The starting design is a 126-residue nanobody, set against UPF0235 protein KDD68_10000 from a Bdellovibrionales bacterium. Every structure and outcome here is a computational prediction, and none comes from an assay.

Target: MSLKKSYLNFVKGELRLSLYVQPNASKTSFAGEFDGALKLKVHAPPVEGKANEEIIRFLAKYLGIPKSRITIDKGSASRKKLVVIGGDGLEGIAGKLQLY

Starting nanobody: QVQLQESGGGLVQAGGSLTLSCAVSGLRASYIDMGWFRQAPGKEREFVAAIKAIDGSTYYTDSVKGRFTISRDNAKNTVFLQMNSLKPEDTAVYYCAARPPIVDDDGDDPEDYLYWGQGTQVTVSS

The predicted pose of the binder on its target:
């Protein structure tokens, strides 16, 4: 499956997902695209680490993969996050992330 | 743009059956949570059934369990509600609805749903 979204890239055998994160949501869910990123409302306070924990939990459940395959590239506590997904079946995973 | 179109409503005798369809365009129905809600005259819209994107799990309000079945046909990009053993109290306008996936609930809160069909009338006569 070819990638048709700017927020998804295959790089060095891994799938990279650009997220724009809005904390303090009542429920975690995708919310369209913003500024070249996939927008994710996150049910977590804007406290260091809490949003990242919820993002990983949500993506693991949605994609049906272990949390250990999902990492968030560190750099700051910014709303823009880079998620890295490794392992097998990345084309199927990328398909589930092309909602918009 | 996601668009939802219901069909299959009508008049049926108590004890009868109907199948409602919801044609989905603009997105794969298997990638989103889909639900059926209904509204009888003078009442608030109530949850009927949901099918979740995460694993295809289905959820039903208690009054329809064992009588109604929600399903999805991925080839047709269509969600169905099979309604058996219909009762006069099932009379309502039935709405198909869709929302981005949420992993931590049963899909039963209408406030979470962003896309709604126009509704189809189901009338069950005694």

Residues are numbered sequentially along each chain, without an antibody numbering scheme. The nanobody's CDR3 lies across the target's K27 loop, the neighbouring F30, and a helix bearing R57, F58, K61 and Y62. From CDR2, I54 reaches the same helix, while L27 and Y31 of CDR1 meet the target's C-terminal end.

The first round tries Y31F/V103T/D105P. Y31 rests on the target's G95 and K96, V103 sits against its F58 and K61, and D105 forms a salt bridge with its K27. The mutant ranks far worse. It has no reliable pose, and the loss of a hydroxyl, a nonpolar contact or a charge could each be responsible.

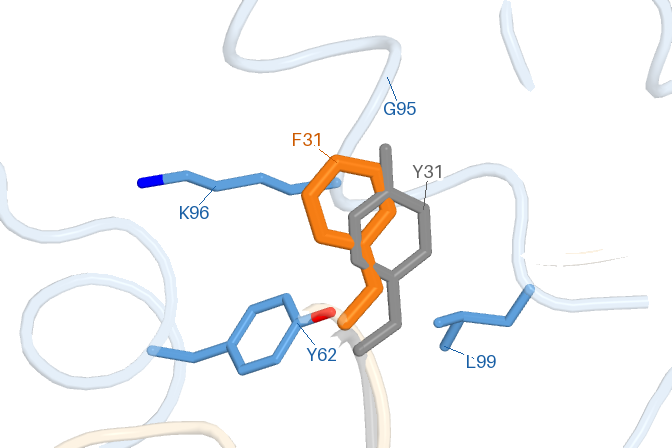
Y31F near the target's Y62, G95, K96 and L99, with the old side chain gray, the new one orange and target residues blue. Throughout, dashed lines are the polar contacts of just the one model drawn; the text follows the consensus of the predictions, so the two can differ.

Next comes D104G, at a CDR3 aspartate that pairs with the target's R57 but also lies near the like charge of its E54. This comes out behind in the prediction, with no dependable placement of the nanobody. Glycine gives up the salt bridge and loosens the backbone, and either might matter.

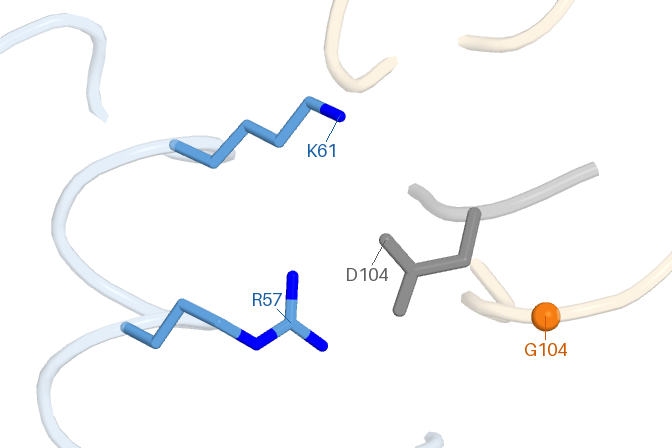
D104G with the target's R57 and K61.

D104W puts a large aromatic side chain in place of that same partner of R57. It is predicted to bind far worse, and again the pose is uncertain. Filling the space evidently does not make up for the missing carboxylate.

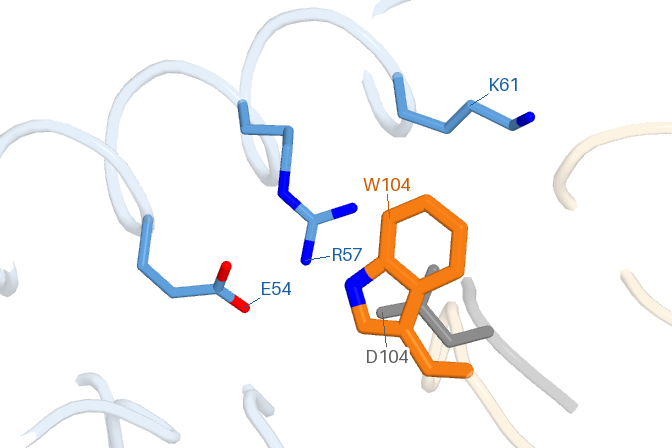
D104W beside the target's E54, R57 and K61.

D104Y offers the target's R57 a ring and a hydroxyl instead. The result is far inferior by the score and yields no trustworthy pose. All three replacements remove the negative charge, suggesting that the salt bridge outweighs any repulsion from E54.

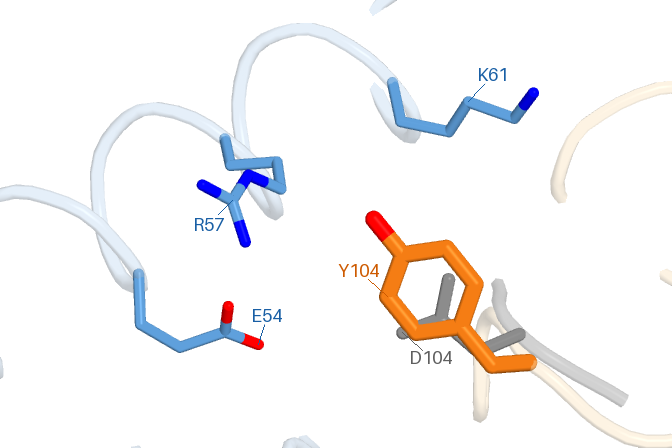
D104Y and the target's E54, R57 and K61.

In CDR1, L27Q replaces a leucine that leans on the target's L99. The mutation is expected to help, and it becomes part of the best design so far. The glutamine only grazes the target's Q98, L99 and Y100, while the nanobody's I54 picks up contact with Y62. A polar side chain may suit this edge of the interface, though such light contacts hardly explain the gain.

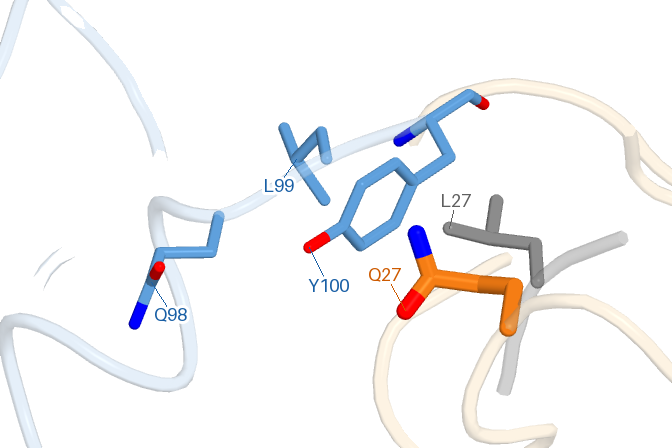
L27Q next to the target's Q98, L99 and Y100.

The following round adds D55G/V103L/P110E. Neither D55 nor P110 has a steady contact with the target, whereas V103 touches its F58 and K61. The combination ranks better, and all three are kept. L103 meets the same two residues, and G55 and E110 make no lasting contacts. The gain comes despite losing a backbone hydrogen bond from the nanobody's Y31 to Y62 and the contact of its P100 with F30. Leucine's longer reach may improve the fit, but the credit cannot be divided.

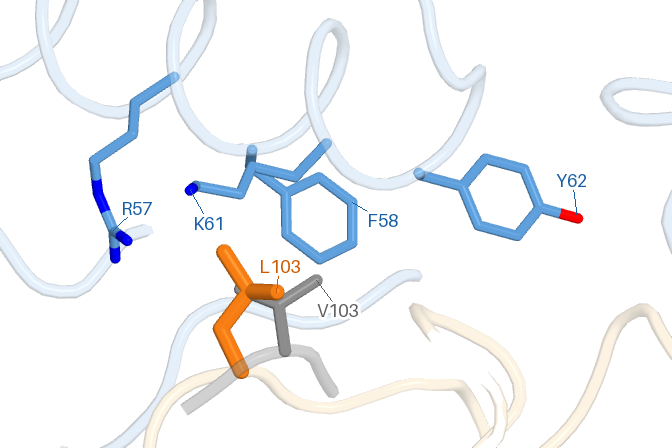
V103L against the target's R57, F58, K61 and Y62.

P101M/D109E/Y115N changes a proline nestled against the target's F30 and Y62, an aspartate paired with its K27, and a tyrosine that brushes its Y100. This set is predicted to bind worse. M101 trades F30 for F58, E109 keeps the salt bridge, and N115 has no steady contact. The nanobody's Y31 also loses G95, and I54 loses K61. Proline may help hold CDR3 in shape, although it was not changed alone.

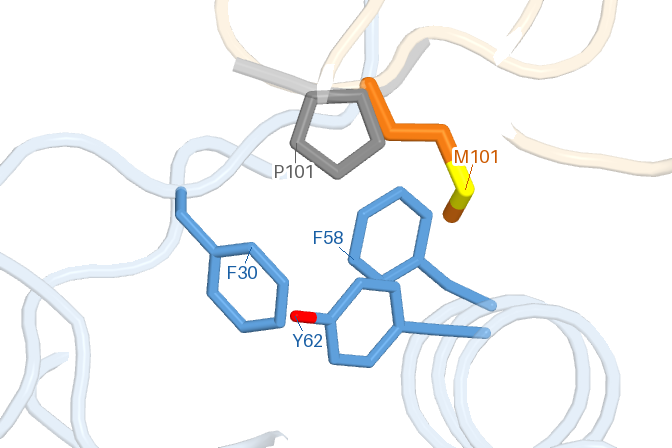
P101M among the target's F30, F58 and Y62.

Q27L/I102F/L103V restores two starting residues and enlarges I102, which lies on the target's K27. Q27 lightly touches the target's tail, and L103 sits on F58 and K61. The design comes out far behind in the prediction. Without a credible pose, the effect of the phenylalanine cannot be separated from that of the reversals.

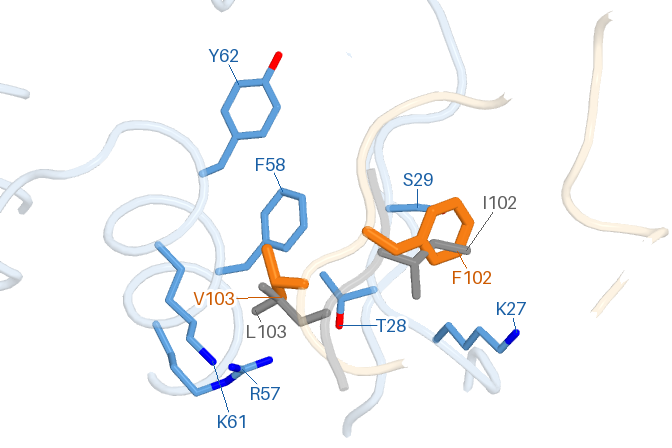
L103V and I102F with the target's K27 to S29, R57, F58, K61 and Y62.

G26W/I102S/L103F alters the same two CDR3 contacts, along with a glycine that just reaches the target's Y100. It ranks far worse. W26 finds no steady partner, S102 only skims K27 and T28, and F103 adds Y62 to its contacts. The nanobody's R28 and Y31 now meet the target's tail, while Y31 loses G95, I54 loses K61 and P101 loses F30. The nanobody seems to have shifted into a poorer seat.

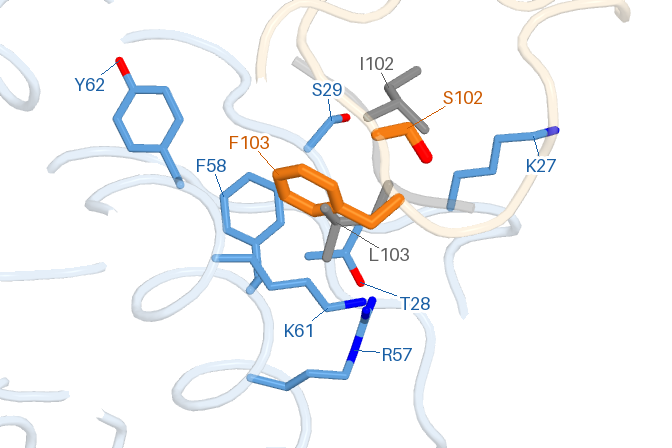
L103F and I102S with the target's K27 to S29, R57, F58, K61 and Y62.

G26D changes only that glycine near the target's Y100. It is expected to hurt. The aspartate has no steady contact, yet the nanobody's Y31 and P100 gain contacts with the target's tail as Y31 leaves G95 and P101 leaves F30. The tryptophan design rearranged similarly, so glycine may permit a CDR1 shape that other residues disturb.

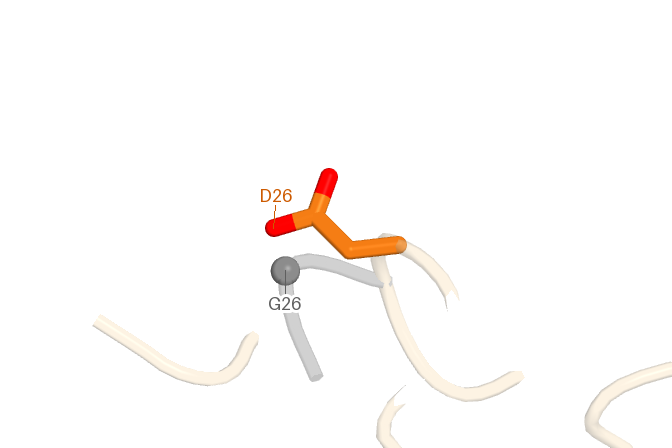
G26D, with the old binder laid onto the new pose and no target residue near enough to draw.

L103F now appears alone, replacing the leucine on the target's F58 and K61. It is far inferior by the score. The ring keeps both contacts and adds Y62, and the nanobody's P100 regains F30, so the contacts do not explain the drop. A broad, rigid ring may fit here less comfortably than leucine.

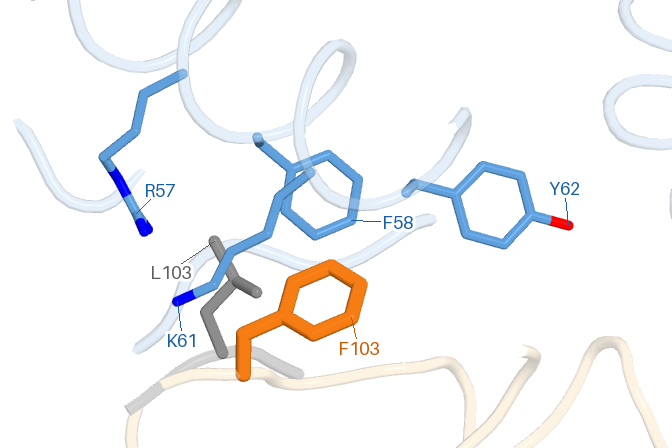
L103F against the target's R57, F58, K61 and Y62.

K52L changes a CDR2 lysine with no steady target contact. It comes out ahead in the prediction and is carried forward. The leucine has no regular partner on the target either, but the nanobody's A53 now rests on Y62, I54 reaches F58, and Y31 recovers its backbone hydrogen bond to Y62. The effect looks indirect: leucine may settle the loops, or removing a positive charge may ease the approach to a lysine-rich surface.

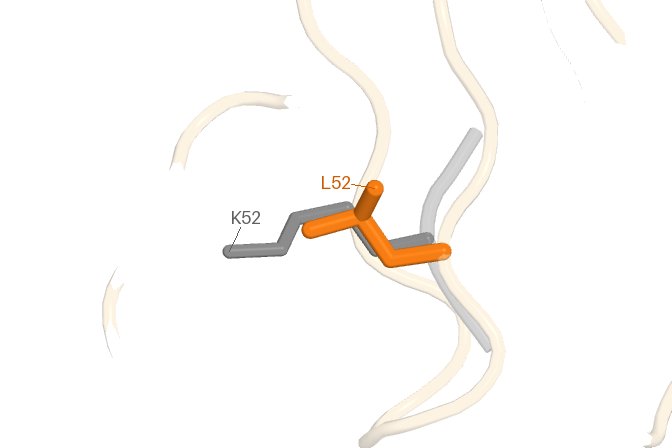
K52L, with no target residue close enough to be shown.

L103R is next. In the best design so far, L103 touches the target's T28, R57, F58 and K61 and makes a backbone-to-backbone hydrogen bond with T28. Arginine is predicted to bind far worse, and no convincing pose emerges. It probably brings unwelcome positive charge to R57 and K61 while spoiling the nonpolar fit against F58.

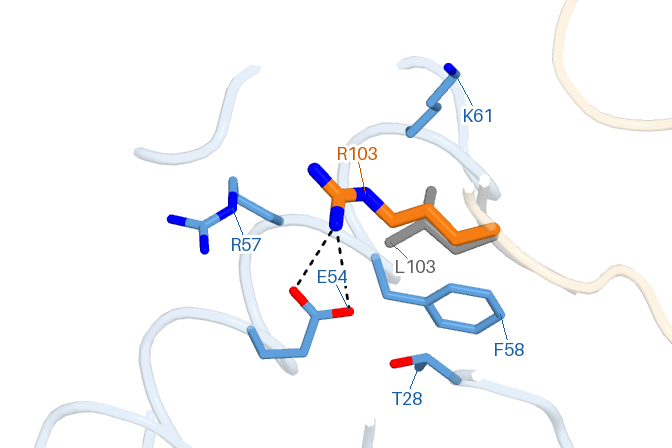
L103R near the target's T28, E54, R57, F58 and K61.

D109E, by itself, lengthens one of the acids paired with the target's K27. It ranks about the same and is not adopted. The salt bridge survives, plausibly because a flexible lysine can reach either acid.

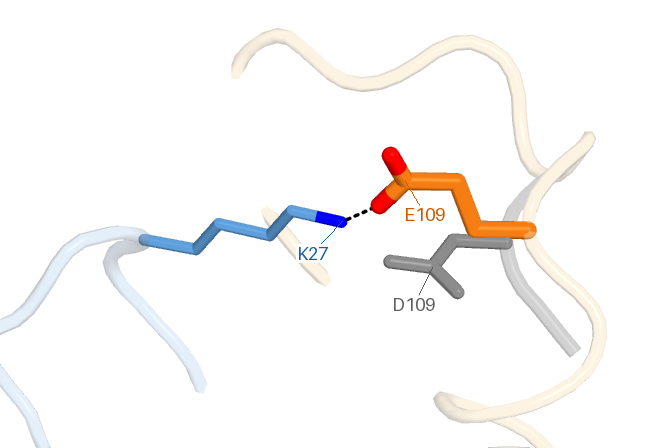
D109E and the target's K27.

I54V trims one carbon from the CDR2 residue lying across the target's F58, K61 and Y62. This is expected to hurt a great deal. Valine holds K61 and Y62 but no longer reaches F58. The nanobody's A53 also loses Y62, and L103 stops resting on T28. That one carbon apparently helps seat both loops.

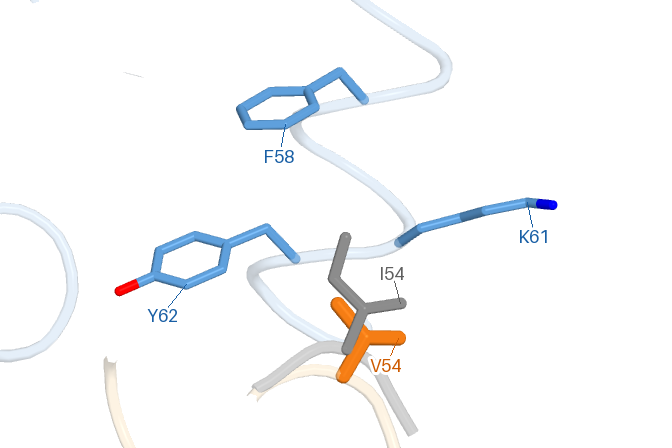
I54V with the target's F58, K61 and Y62.

In I32L/I102Y/D105T, the original I32 grazes the target's L99, I102 lies on K27 and S29, and D105 both rests on K27 and pairs with its charge. The trio ranks worse. L32 has no steady contact, Y102 keeps both neighbours, and T105 scarcely meets K27. The nanobody's Q27 loses a hydrogen bond to the backbone of Y100, and Y31 and A53 lose their links to Y62. The missing salt bridge is one plausible cause among several.

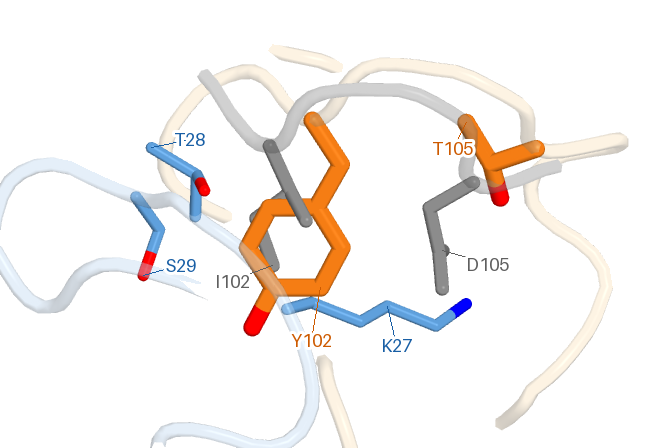
I102Y and D105T beside the target's K27, T28 and S29.

I102L swaps the isoleucine on the target's K27 and S29 for its isomer. It comes out far behind in the prediction. Leucine touches the same residues, but the nanobody's Q27 loses its hydrogen bond, A53 leaves Y62 and I54 leaves F58. Isoleucine's branch close to the backbone may set the shape of CDR3, which would fit the poor showing of every design that replaced it.

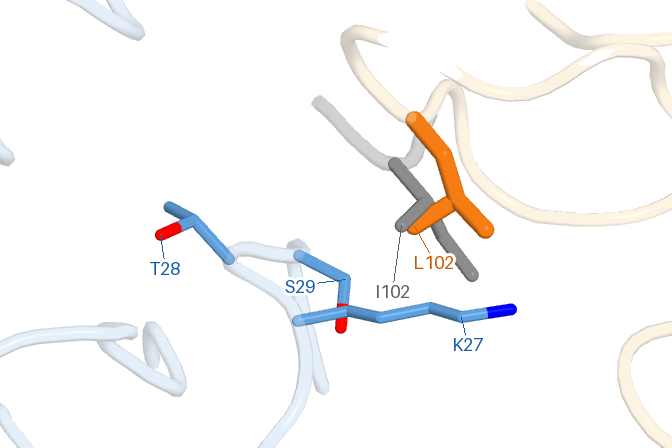
I102L beside the target's K27, T28 and S29.

D105V/D109E/Y115F changes two acids paired with the target's K27 and the tyrosine at the fringe of its Y100. The mutant is predicted to bind far worse. V105 touches K27 without a salt bridge, E109 keeps its own, and the nanobody's F115 and V2 settle on Y100. Its R99 moves away from the like charge of K27, but the Q27 hydrogen bond and the A53 contact disappear. Since D109E alone was neutral, suspicion falls mainly on the lost charge at 105, though Y115F may contribute.

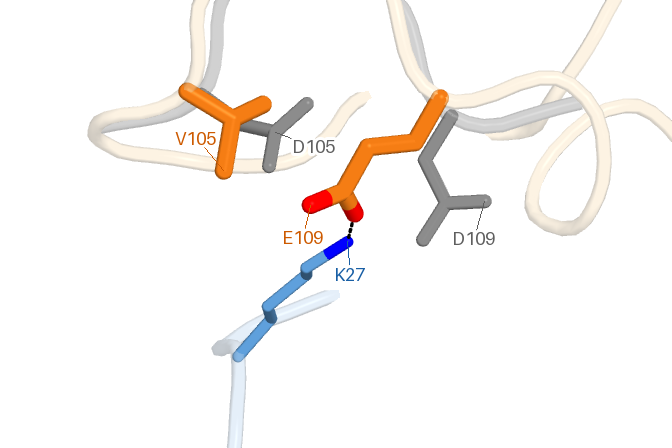
D105V and D109E with the target's K27.

Y115M replaces only that tyrosine brushing the target's Y100. It finishes about level by the score and is not kept. Methionine makes no steady contact, which suggests the original touch contributes little.

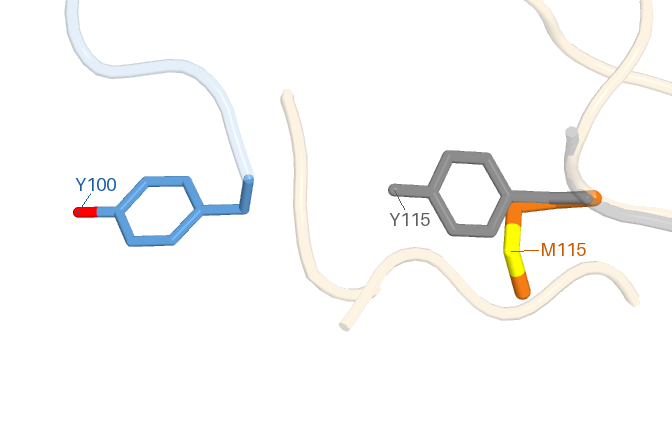
Y115M near the target's Y100.

The best design overall carries L27Q/K52L/D55G/V103L/P110E. It is predicted to bind far better than the starting nanobody, and its interface is modelled with confidence.

Final nanobody: QVQLQESGGGLVQAGGSLTLSCAVSGQRASYIDMGWFRQAPGKEREFVAAILAIGGSTYYTDSVKGRFTISRDNAKNTVFLQMNSLKPEDTAVYYCAARPPILDDDGDDEEDYLYWGQGTQVTVSS

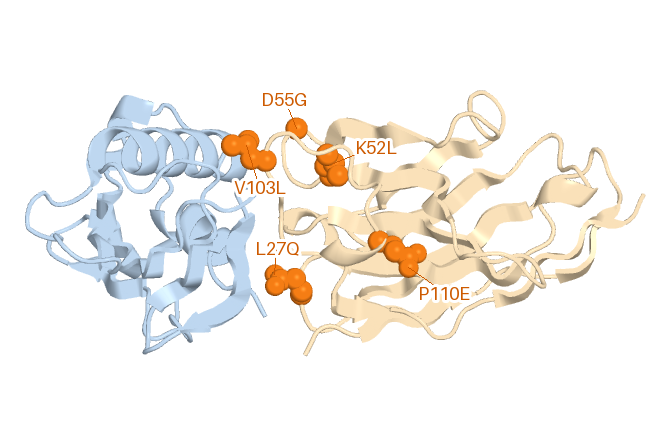
The whole final complex, with the target pale blue, the binder pale orange and side chains that differ from the start as orange spheres.

For this target, the predictions favor closely fitted aliphatic side chains on the helix around F58, K61 and Y62. The binder's I54 and L103 fill that role, with A53 against Y62, P100 and P101 over F30, and I102 along K27 and S29. Shape matters: valine at 54, leucine at 102 and phenylalanine at 103 each carry a large predicted cost.

Around that core, the predictions favor acids facing the target's positive charges: the binder's D104 for R57, and D105, D109 and D112 for K27, with glutamate also tolerated at 109. In CDR1 they favor glycine at 26 and glutamine at 27, with Y31 retained against the target's G95 and K96, and in CDR2 they prefer leucine to lysine at 52. They argue against removing the charge at 104, probably at 105 too, and against placing arginine at 103. Extra contacts with the target's tail are no sure benefit, since they came with poorer predicted binding whenever contacts at F30 or the helix were lost.